The target is bacterial 2-C-methyl-D-erythritol 2,4-cyclodiphosphate synthase.

Target sequence: MSSVTASNPATSCRIGLGYDIHKTGPGDHVWLGGVKIDAAFSLVGHSDADVLLHAVTDAILGALGDADIGHYFPPSDEQNRHRKSSDFVRFAAERMQSAGYKIGNVDCNVICELPRIAPVREVVRESLADLLGASKSQVSVKGRTNEKQDAVGEGRAVVCQAIVLLVPAT

Starting binder sequence: NEEAEEVKEKLEFAIDMYPMGIELNMDWLEEIAENSDDEEEFEETLEIFVKVVKKYSKKIKKYGKKYLKLLKQ

Computed backbone of the complex, before any changes:
């Protein structure tokens, strides 16, 4: 049968997982979830290095059974070196919508010793919800340390994980 | 009160970030000095280090004074 008649909500829901890591470098702020956050360092990358948006982007693409960010935005392509991370999220959201899905919910971890996520959690939730076309109640952003273990625990990297549920848009 | 708690949280954040910022920037400056002839990269990193130290020193002083005033209420 055609794709128009194929979906059953129970069989059409999809789960995606995203993970990203960026090392810290000289700077005075980080971008997380599209929000500029004061810090004693910045994240190293070609653009705003928004590790949370990258993880969310890959989670959405993964839920679609699609390729990851690197397939569509190879770092070797000069055009991608200055792209905002919100462009990646918008790309993934457009593909999600074209496939007939919308966000069910999104659950994220931000793993770093600093900055503390709790004071900015609500602003980050709202920013991420706006980027995804979702309500704030569909987005969870949790901060935790790595208990001073490895590069993350030493303040040399920030890790983000994201899991997304996609549901039929109808 | 809620204002005092908010200022205390900002003070604690700055107190936590200050030593981490110092440690990280010293490590980066040492790496550049040991592994690079790029004087411009070293100077840029040093300027950022100085900026970060000044920023958090000012925040600690600002929020420390404000917190003390709020506790006197």
């Amino acid at each position: 049968m055609s794709s128009v008649t194929a979906s059953n909500p129970a069989t059409s829901c999809r789960i995606g997982l995203g993970y990203d890591i960026h090392k810290t470098g000289p700077g005075d702020h980080v971008w997380l979830g599209g929000v500029k956050i004061d810090a004693a360092f910045s994240l190293v990358g070609h653009s705003d290095a928004d590790v949370l948006l990258h993880a969310v982007t890959d989670a959405i693409l993964g839920a679609l059974g699609d390729a990851d960010i690197g397939h569509y935005f190879p770092p070797s392509d000069e055009q991608n070196r200055h792209r905002k991370s919100s462009d990646f999220v918008r790309f993934a959201a457009e593909r999600m919508q074209s496939a007939g899905y919308k966000i069910g919910n999104v659950d994220c971890n931000v793993i770093c010793e600093l900055p503390r996520i709790a004071p900015v959690r609500e602003v980050v939730r709202e920013s991420l919800a706006d980027l995804l076309g979702a309500s704030k109640s569909q987005v969870s952003v949790k901060g935790r340390t790595n208990e001073k273990q490895d590069a993350v625990g030493e303040g040399r990297a920030v890790v983000c994980q994201a899991i997304v549920l996609l549901v039929p848009a109808t | 009160n809620e204002e005092a708690e908010e200022v205390k949280e900002k003070l604690e954040f700055a107190i936590d970030m200050y030593p981490m910022g110092i440690e990280l920037n010293m490590d980066w400056l040492e790496e550049i000095a040991e592994n690079s002839d790029d004087e411009e990269e070293f100077e840029e990193t040093l300027e950022i280090f100085v900026k970060v130290v000044k920023k958090y020193s000012k925040k600690i002083k600002k929020y420390g004074k404000k917190y003390l005033k709020l506790l006197k209420q």

Every structure and effect described here comes from a computed model of the complex, and none is measured.

The first mutant, Y18M, is predicted to bind about as well as the starting binder, which remains the parent sequence. Position 18 lies in the binder's first helix, and neither tyrosine nor methionine makes steady contact with the target from there. Nearby, binder M20 picks up target E113 while binder M17 loses target F41, with no net effect.

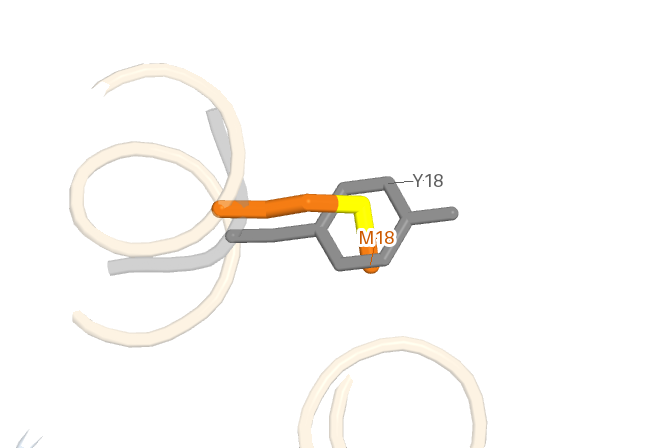
The Y18M swap, with no target residue near enough to draw; in close-ups the old side chain is gray, the new one orange and target residues blue. Each close-up shows one of several predicted models, with close polar atoms joined by dashes; a bond that most other predictions lack is treated as absent in the text.

L24M comes out behind in the prediction. The binder's leucine, also in the first helix, rests against target G155. Methionine lies against target T24 and F41 instead, and binder V52 loses touch with target D28. Glycine has no side chain, so a nonpolar group can settle close to its backbone, and the new contacts apparently do not make up for leaving that spot.

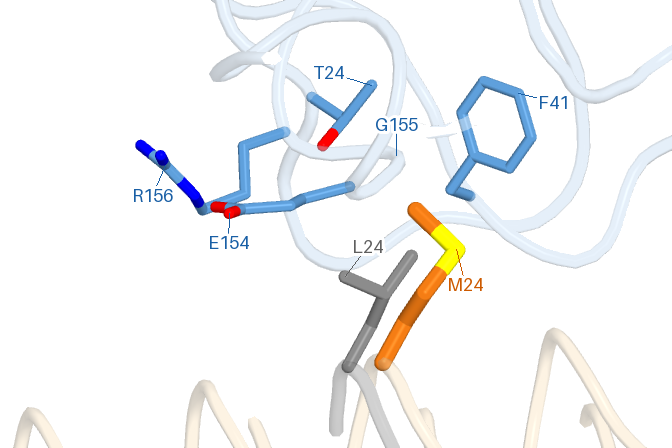
L24M beside target T24, F41, E154, G155 and R156.

E12K is predicted to be harmless, though it brings no gain and is not kept. Binder E12 forms a salt bridge with target R116, whereas lysine only grazes that arginine, and the contact between binder V52 and target D28 drops out. The tolerance of a charge reversal suggests that this salt bridge contributes little.

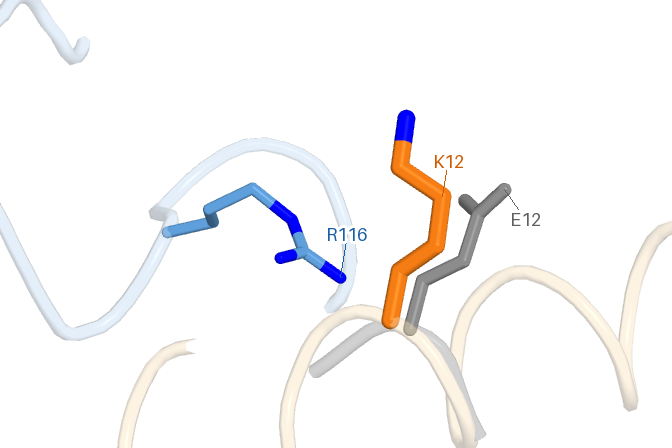
E12K with target R116.

The calculation disfavors D16T. One helical turn along from E12, binder D16 also pairs with target R116, and it leans on target L114. Threonine has no charge to offer the arginine, and its branching near the backbone is a modest liability in a helix. The mutant cannot be placed on the target with confidence, so its contacts are unknown, but D16 seems the more important of the arginine's acidic partners.

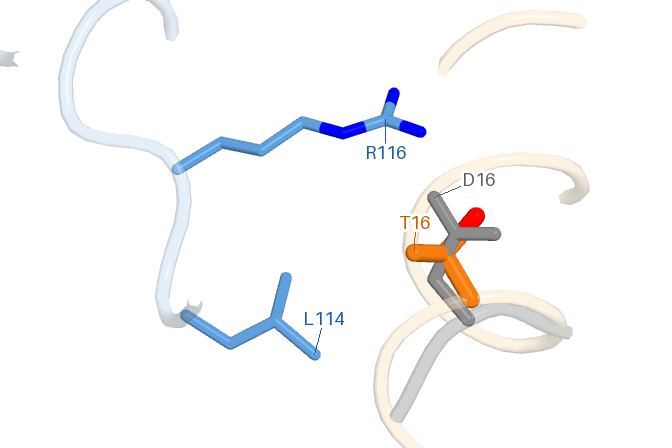
D16T, laid onto the parent's pose, with target L114 and R116.

L24F is predicted to bind far worse than the parent sequence. Where the binder's leucine sits against target G155, the swap puts a larger, rigid ring, and the model finds no reliable arrangement for the complex. Phenylalanine may be a poor fit for the space, although no trustworthy contacts are available to confirm this.

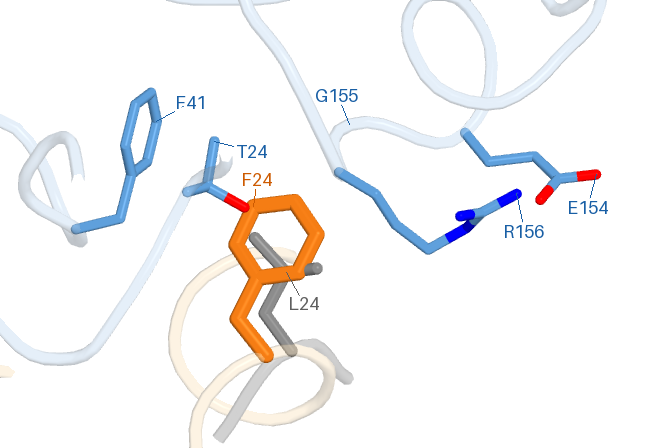
L24F among target T24, F41, E154, G155 and R156.

P19K comes out far ahead in the prediction and becomes the parent sequence. Neither residue at this position in the binder's first helix makes steady contact with the target. Binder M20 gains a contact with target E113, but that also happens in Y18M without benefit, so the contacts do not explain the result. A plausible cause lies in the binder itself. Proline lacks the amide hydrogen needed for a helical hydrogen bond, while lysine suits a helix well, so the swap may steady the stretch that presents D16, M17 and M20 to the target.

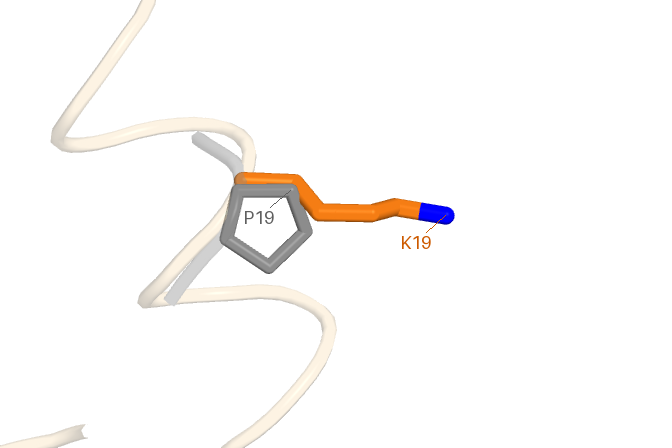
P19K, with no target residue close enough to be drawn.

M17V, made on this new parent, is strongly disfavored by the calculation. Binder M17 reaches across a nonpolar patch formed by target A39, A40, F41, L114 and P115, and the shorter valine retains only L114. Binder D16 also stops packing on L114, L24 leaves F41, and K55 loses its hydrogen bond to the backbone of target D28. New contacts, from binder M20 to target E154 and from binder D27 to target R156, fail to compensate. The patch appears to need methionine's reach and pliable shape.

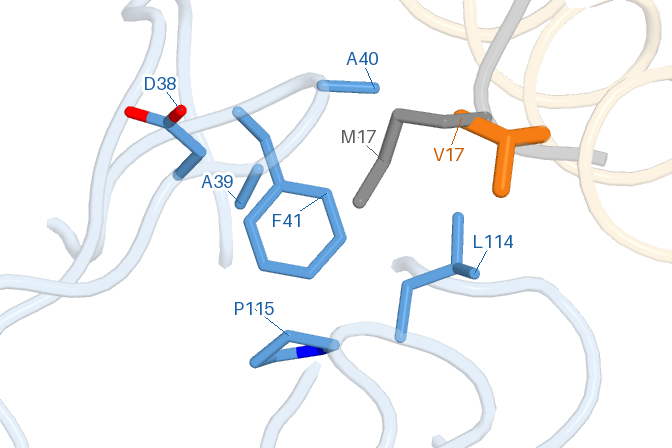
M17V with target D38, A39, A40, F41, L114 and P115.

Y56N also falls far behind in the prediction. From the binder's second helix, Y56 covers target A39 and A40 and forms hydrogen bonds with D38 and the backbone of A39. Asparagine makes no steady contact at all. Binder M17 loses target F41 and P115 as well, and M20 trades target E113 for F41, while K55 gains a salt bridge with target D28. Asparagine can form hydrogen bonds, but it is probably too short to make them here, and it has no ring to cover the alanines.

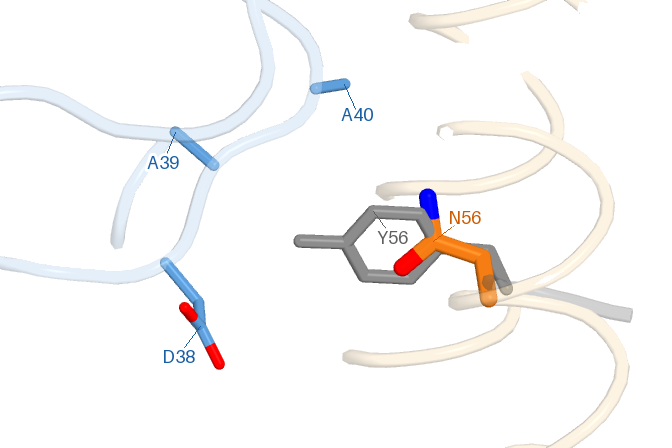
Y56N with target D38, A39 and A40.

The prediction for M17W is weaker binding. Tryptophan touches the same target residues as the binder's methionine: A39, A40, F41, L114 and P115. The losses fall on its neighbors in the helix, as binder F13, M20 and L24 part from target P115, E113 and F41, respectively. A bulky ring may fill the patch while holding the rest of the helix away, so a swap has to be judged by its surroundings too.

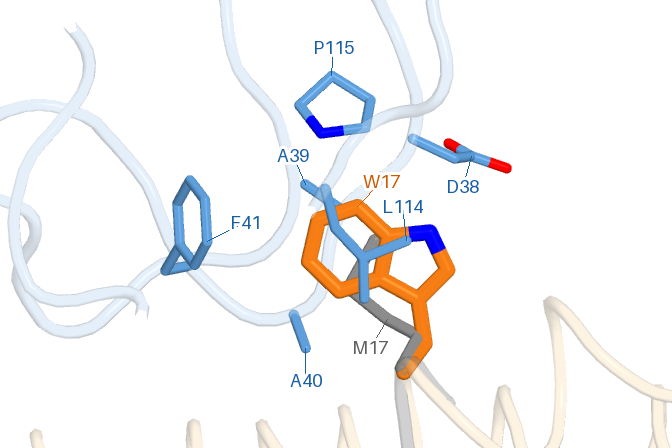
M17W against target D38, A39, A40, F41, L114 and P115.

L24Q is predicted to be harmful. In the current parent, binder L24 packs against both F41 and G155 of the target. Glutamine keeps F41 and makes a hydrogen bond to the G155 backbone, but binder M20 loses target E113 and G155, and binder W28 loses target F41. The polar contact seems a poor exchange for leucine's nonpolar fit, perhaps because an amide must shed bound water to sit there.

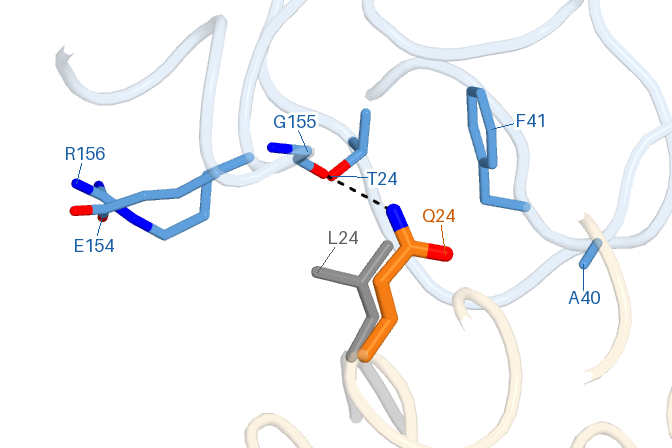
L24Q with target T24, A40, F41, E154, G155 and R156.

With M17Y, predicted binding is far worse. Tyrosine keeps the contacts with target A39, A40, L114 and P115 and adds a hydrogen bond to the D38 backbone, but it gives up F41. Binder F13 comes away from target L114 and P115, and binder L24 from F41. Taken with valine and tryptophan, this suggests that position 17 needs a side chain that is both long and flexible, able to fill the patch without displacing its neighbors.

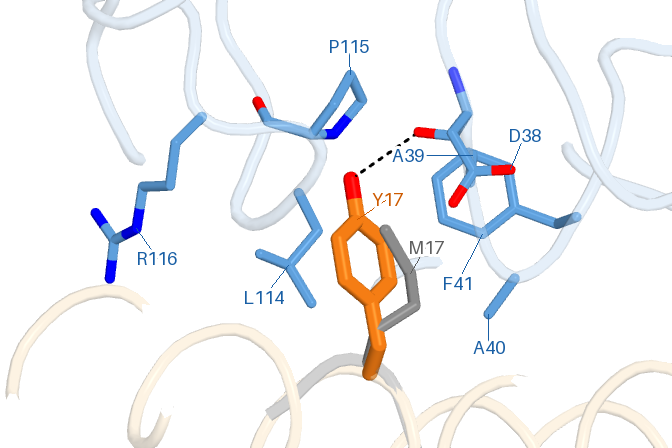
M17Y with target D38, A39, A40, F41, L114, P115 and R116.

F13Y is favored by the calculation and joins P19K in the parent sequence. Binder F13, in the first helix, lies along target L114, P115 and R116. Tyrosine preserves all of that packing and adds a hydrogen bond to the backbone of R116, although binder M17 slips off target F41. The likely advantage is that the ring keeps its shape and place while its new hydroxyl finds a partner.

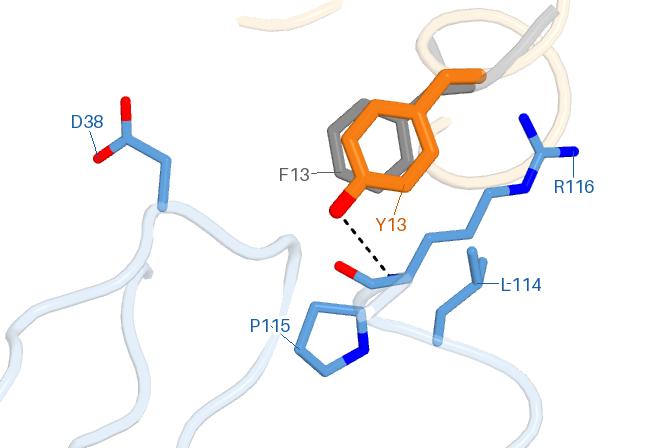
F13Y with target D38, L114, P115 and R116.

E23K makes no real difference to the prediction, so the parent sequence stands. Binder E23, in the first helix, has no steady partner on the target. Lysine forms a hydrogen bond with the backbone of target E154, which binder M20 now touches too. Such a bond at the rim probably competes with water and gains little.

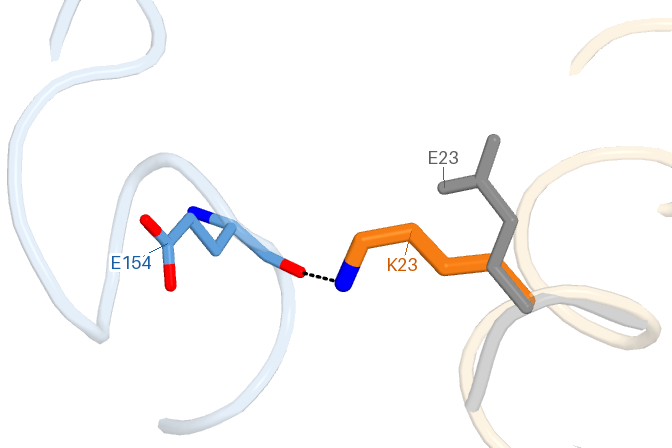
E23K with target E154.

L24I is predicted to bind worse. Isoleucine keeps target F41 but exchanges G155 for T24 and G25. Binder M17 and M20 gain F41, binder W28 shifts from target T24 to V44, and binder K55 loses its hydrogen bonds to the backbones of target D28 and A39. Isoleucine differs from leucine only in where it branches, so this site seems to select for shape as well as nonpolar character. None of the replacements at position 24 is seen to reproduce leucine's packing against G155.

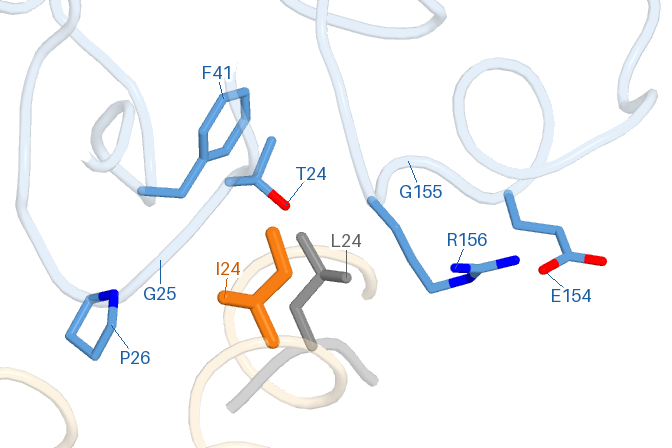
L24I with target T24, G25, P26, F41, E154, G155 and R156.

M20L comes out level with the parent sequence and is not carried forward. From the binder's first helix, leucine packs against target L114 and G155 just as methionine does, and binder M17 regains target F41. Either medium-sized nonpolar side chain appears able to cover this spot.

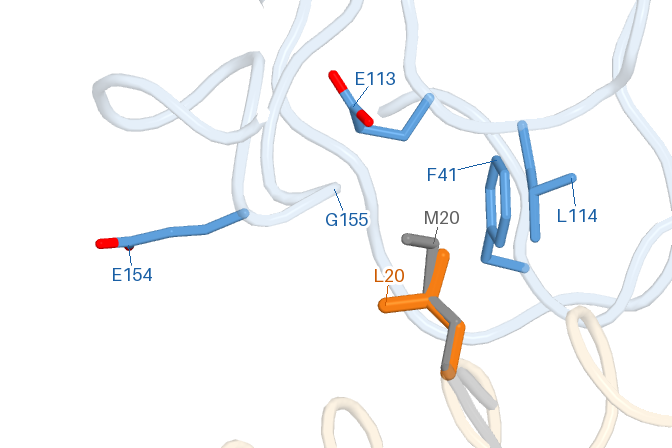
M20L with target F41, E113, L114, E154 and G155.

The calculation puts Y13W behind the parent sequence. Binder Y13 lies along target L114, P115 and R116 and bonds to the R116 backbone. Tryptophan still touches R116 and reaches P119, but it loses L114, P115 and the hydrogen bond. The larger ring system apparently cannot sit where the single ring of phenylalanine or tyrosine does.

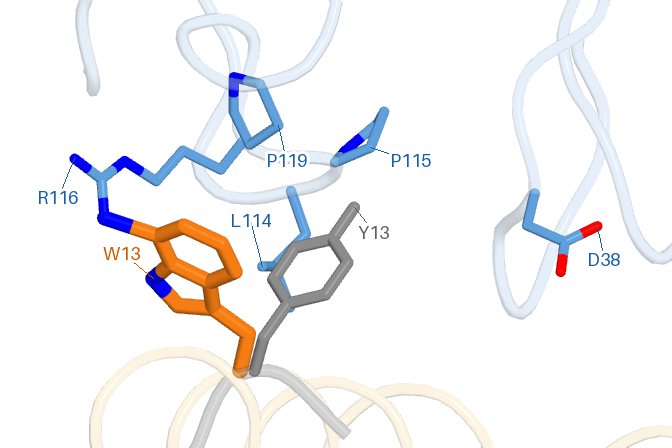
Y13W with target D38, L114, P115, R116 and P119.

E9D is neutral in the prediction and is not kept. Early in the binder's first helix, glutamate and aspartate alike have only marginal contact with target R116. Binder M17 touches target F41 again, with no evident benefit. Shortening an acidic side chain this far out seems to matter little.

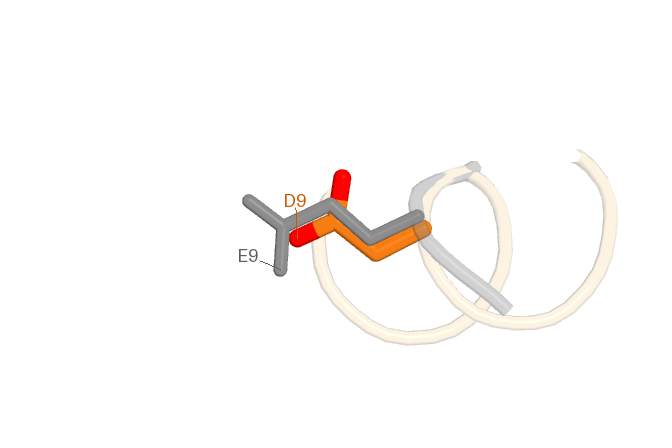
E9D, with no target residue near enough to be shown.

K55S is predicted to be harmless, and the parent sequence stays as it is. Binder K55, in the second helix, forms a salt bridge with target D38 and hydrogen bonds to the backbones of D28 and A39. Serine keeps none of these, so the contacts alone do not explain the outcome. Possibly the cost of fixing a flexible lysine in place offsets its bonds, while binder K51 and K59 still supply positive charge near the target's aspartates.

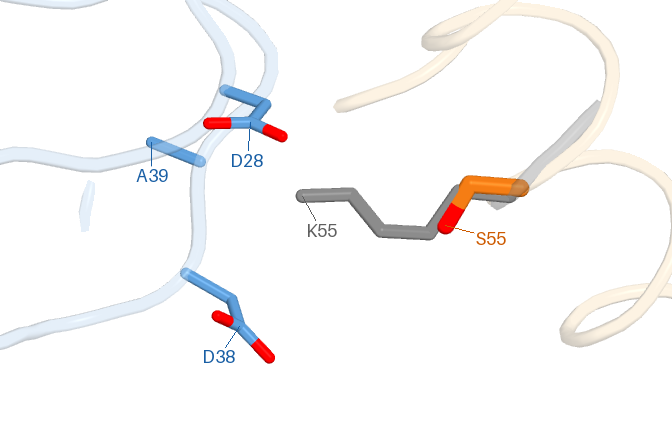
K55S with target D28, D38 and A39.

The best design overall carries F13Y+P19K. It is predicted to bind far better than the starting binder, and its interface is modelled with confidence.

Final binder sequence: NEEAEEVKEKLEYAIDMYKMGIELNMDWLEEIAENSDDEEEFEETLEIFVKVVKKYSKKIKKYGKKYLKLLKQ

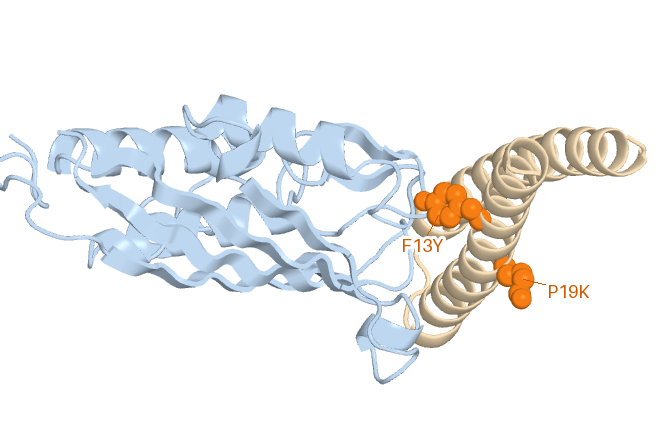
The whole final complex, with the target in pale blue, the binder in pale orange and the side chains that differ from the start as orange spheres.

For this target, the predictions favor a regular first helix that lays well-fitted, largely nonpolar side chains across the target's loops. Binder position 17 does best with a long, flexible methionine over target A39, A40, L114 and P115, and position 24 with leucine against F41 and G155. Position 13 prefers tyrosine, which packs along target L114 to R116 and bonds to the backbone there. Aspartate at 16 pairs with target R116, and position 20 accepts methionine or leucine. At 19, lysine is strongly favored over proline, although it makes no steady contact with the target.

On the binder's second helix, the predictions favor keeping tyrosine at 56 over target A39 and A40. Binder W28, T45, I48 and V52 add packing, mainly on the target loop from T24 to D28, and K51 and K59 pair with target D28 and D38, but these positions are untested. The swaps at binder positions 9, 12, 18, 23 and 55 change little, even when they make or break polar contacts.

The calculations argue against proline at 19, a short or aromatic side chain at 17, tryptophan at 13, threonine at 16, a small polar residue at 56, and any of the tested replacements for leucine at 24. An added hydrogen bond is favored here only when the packing around it is largely preserved.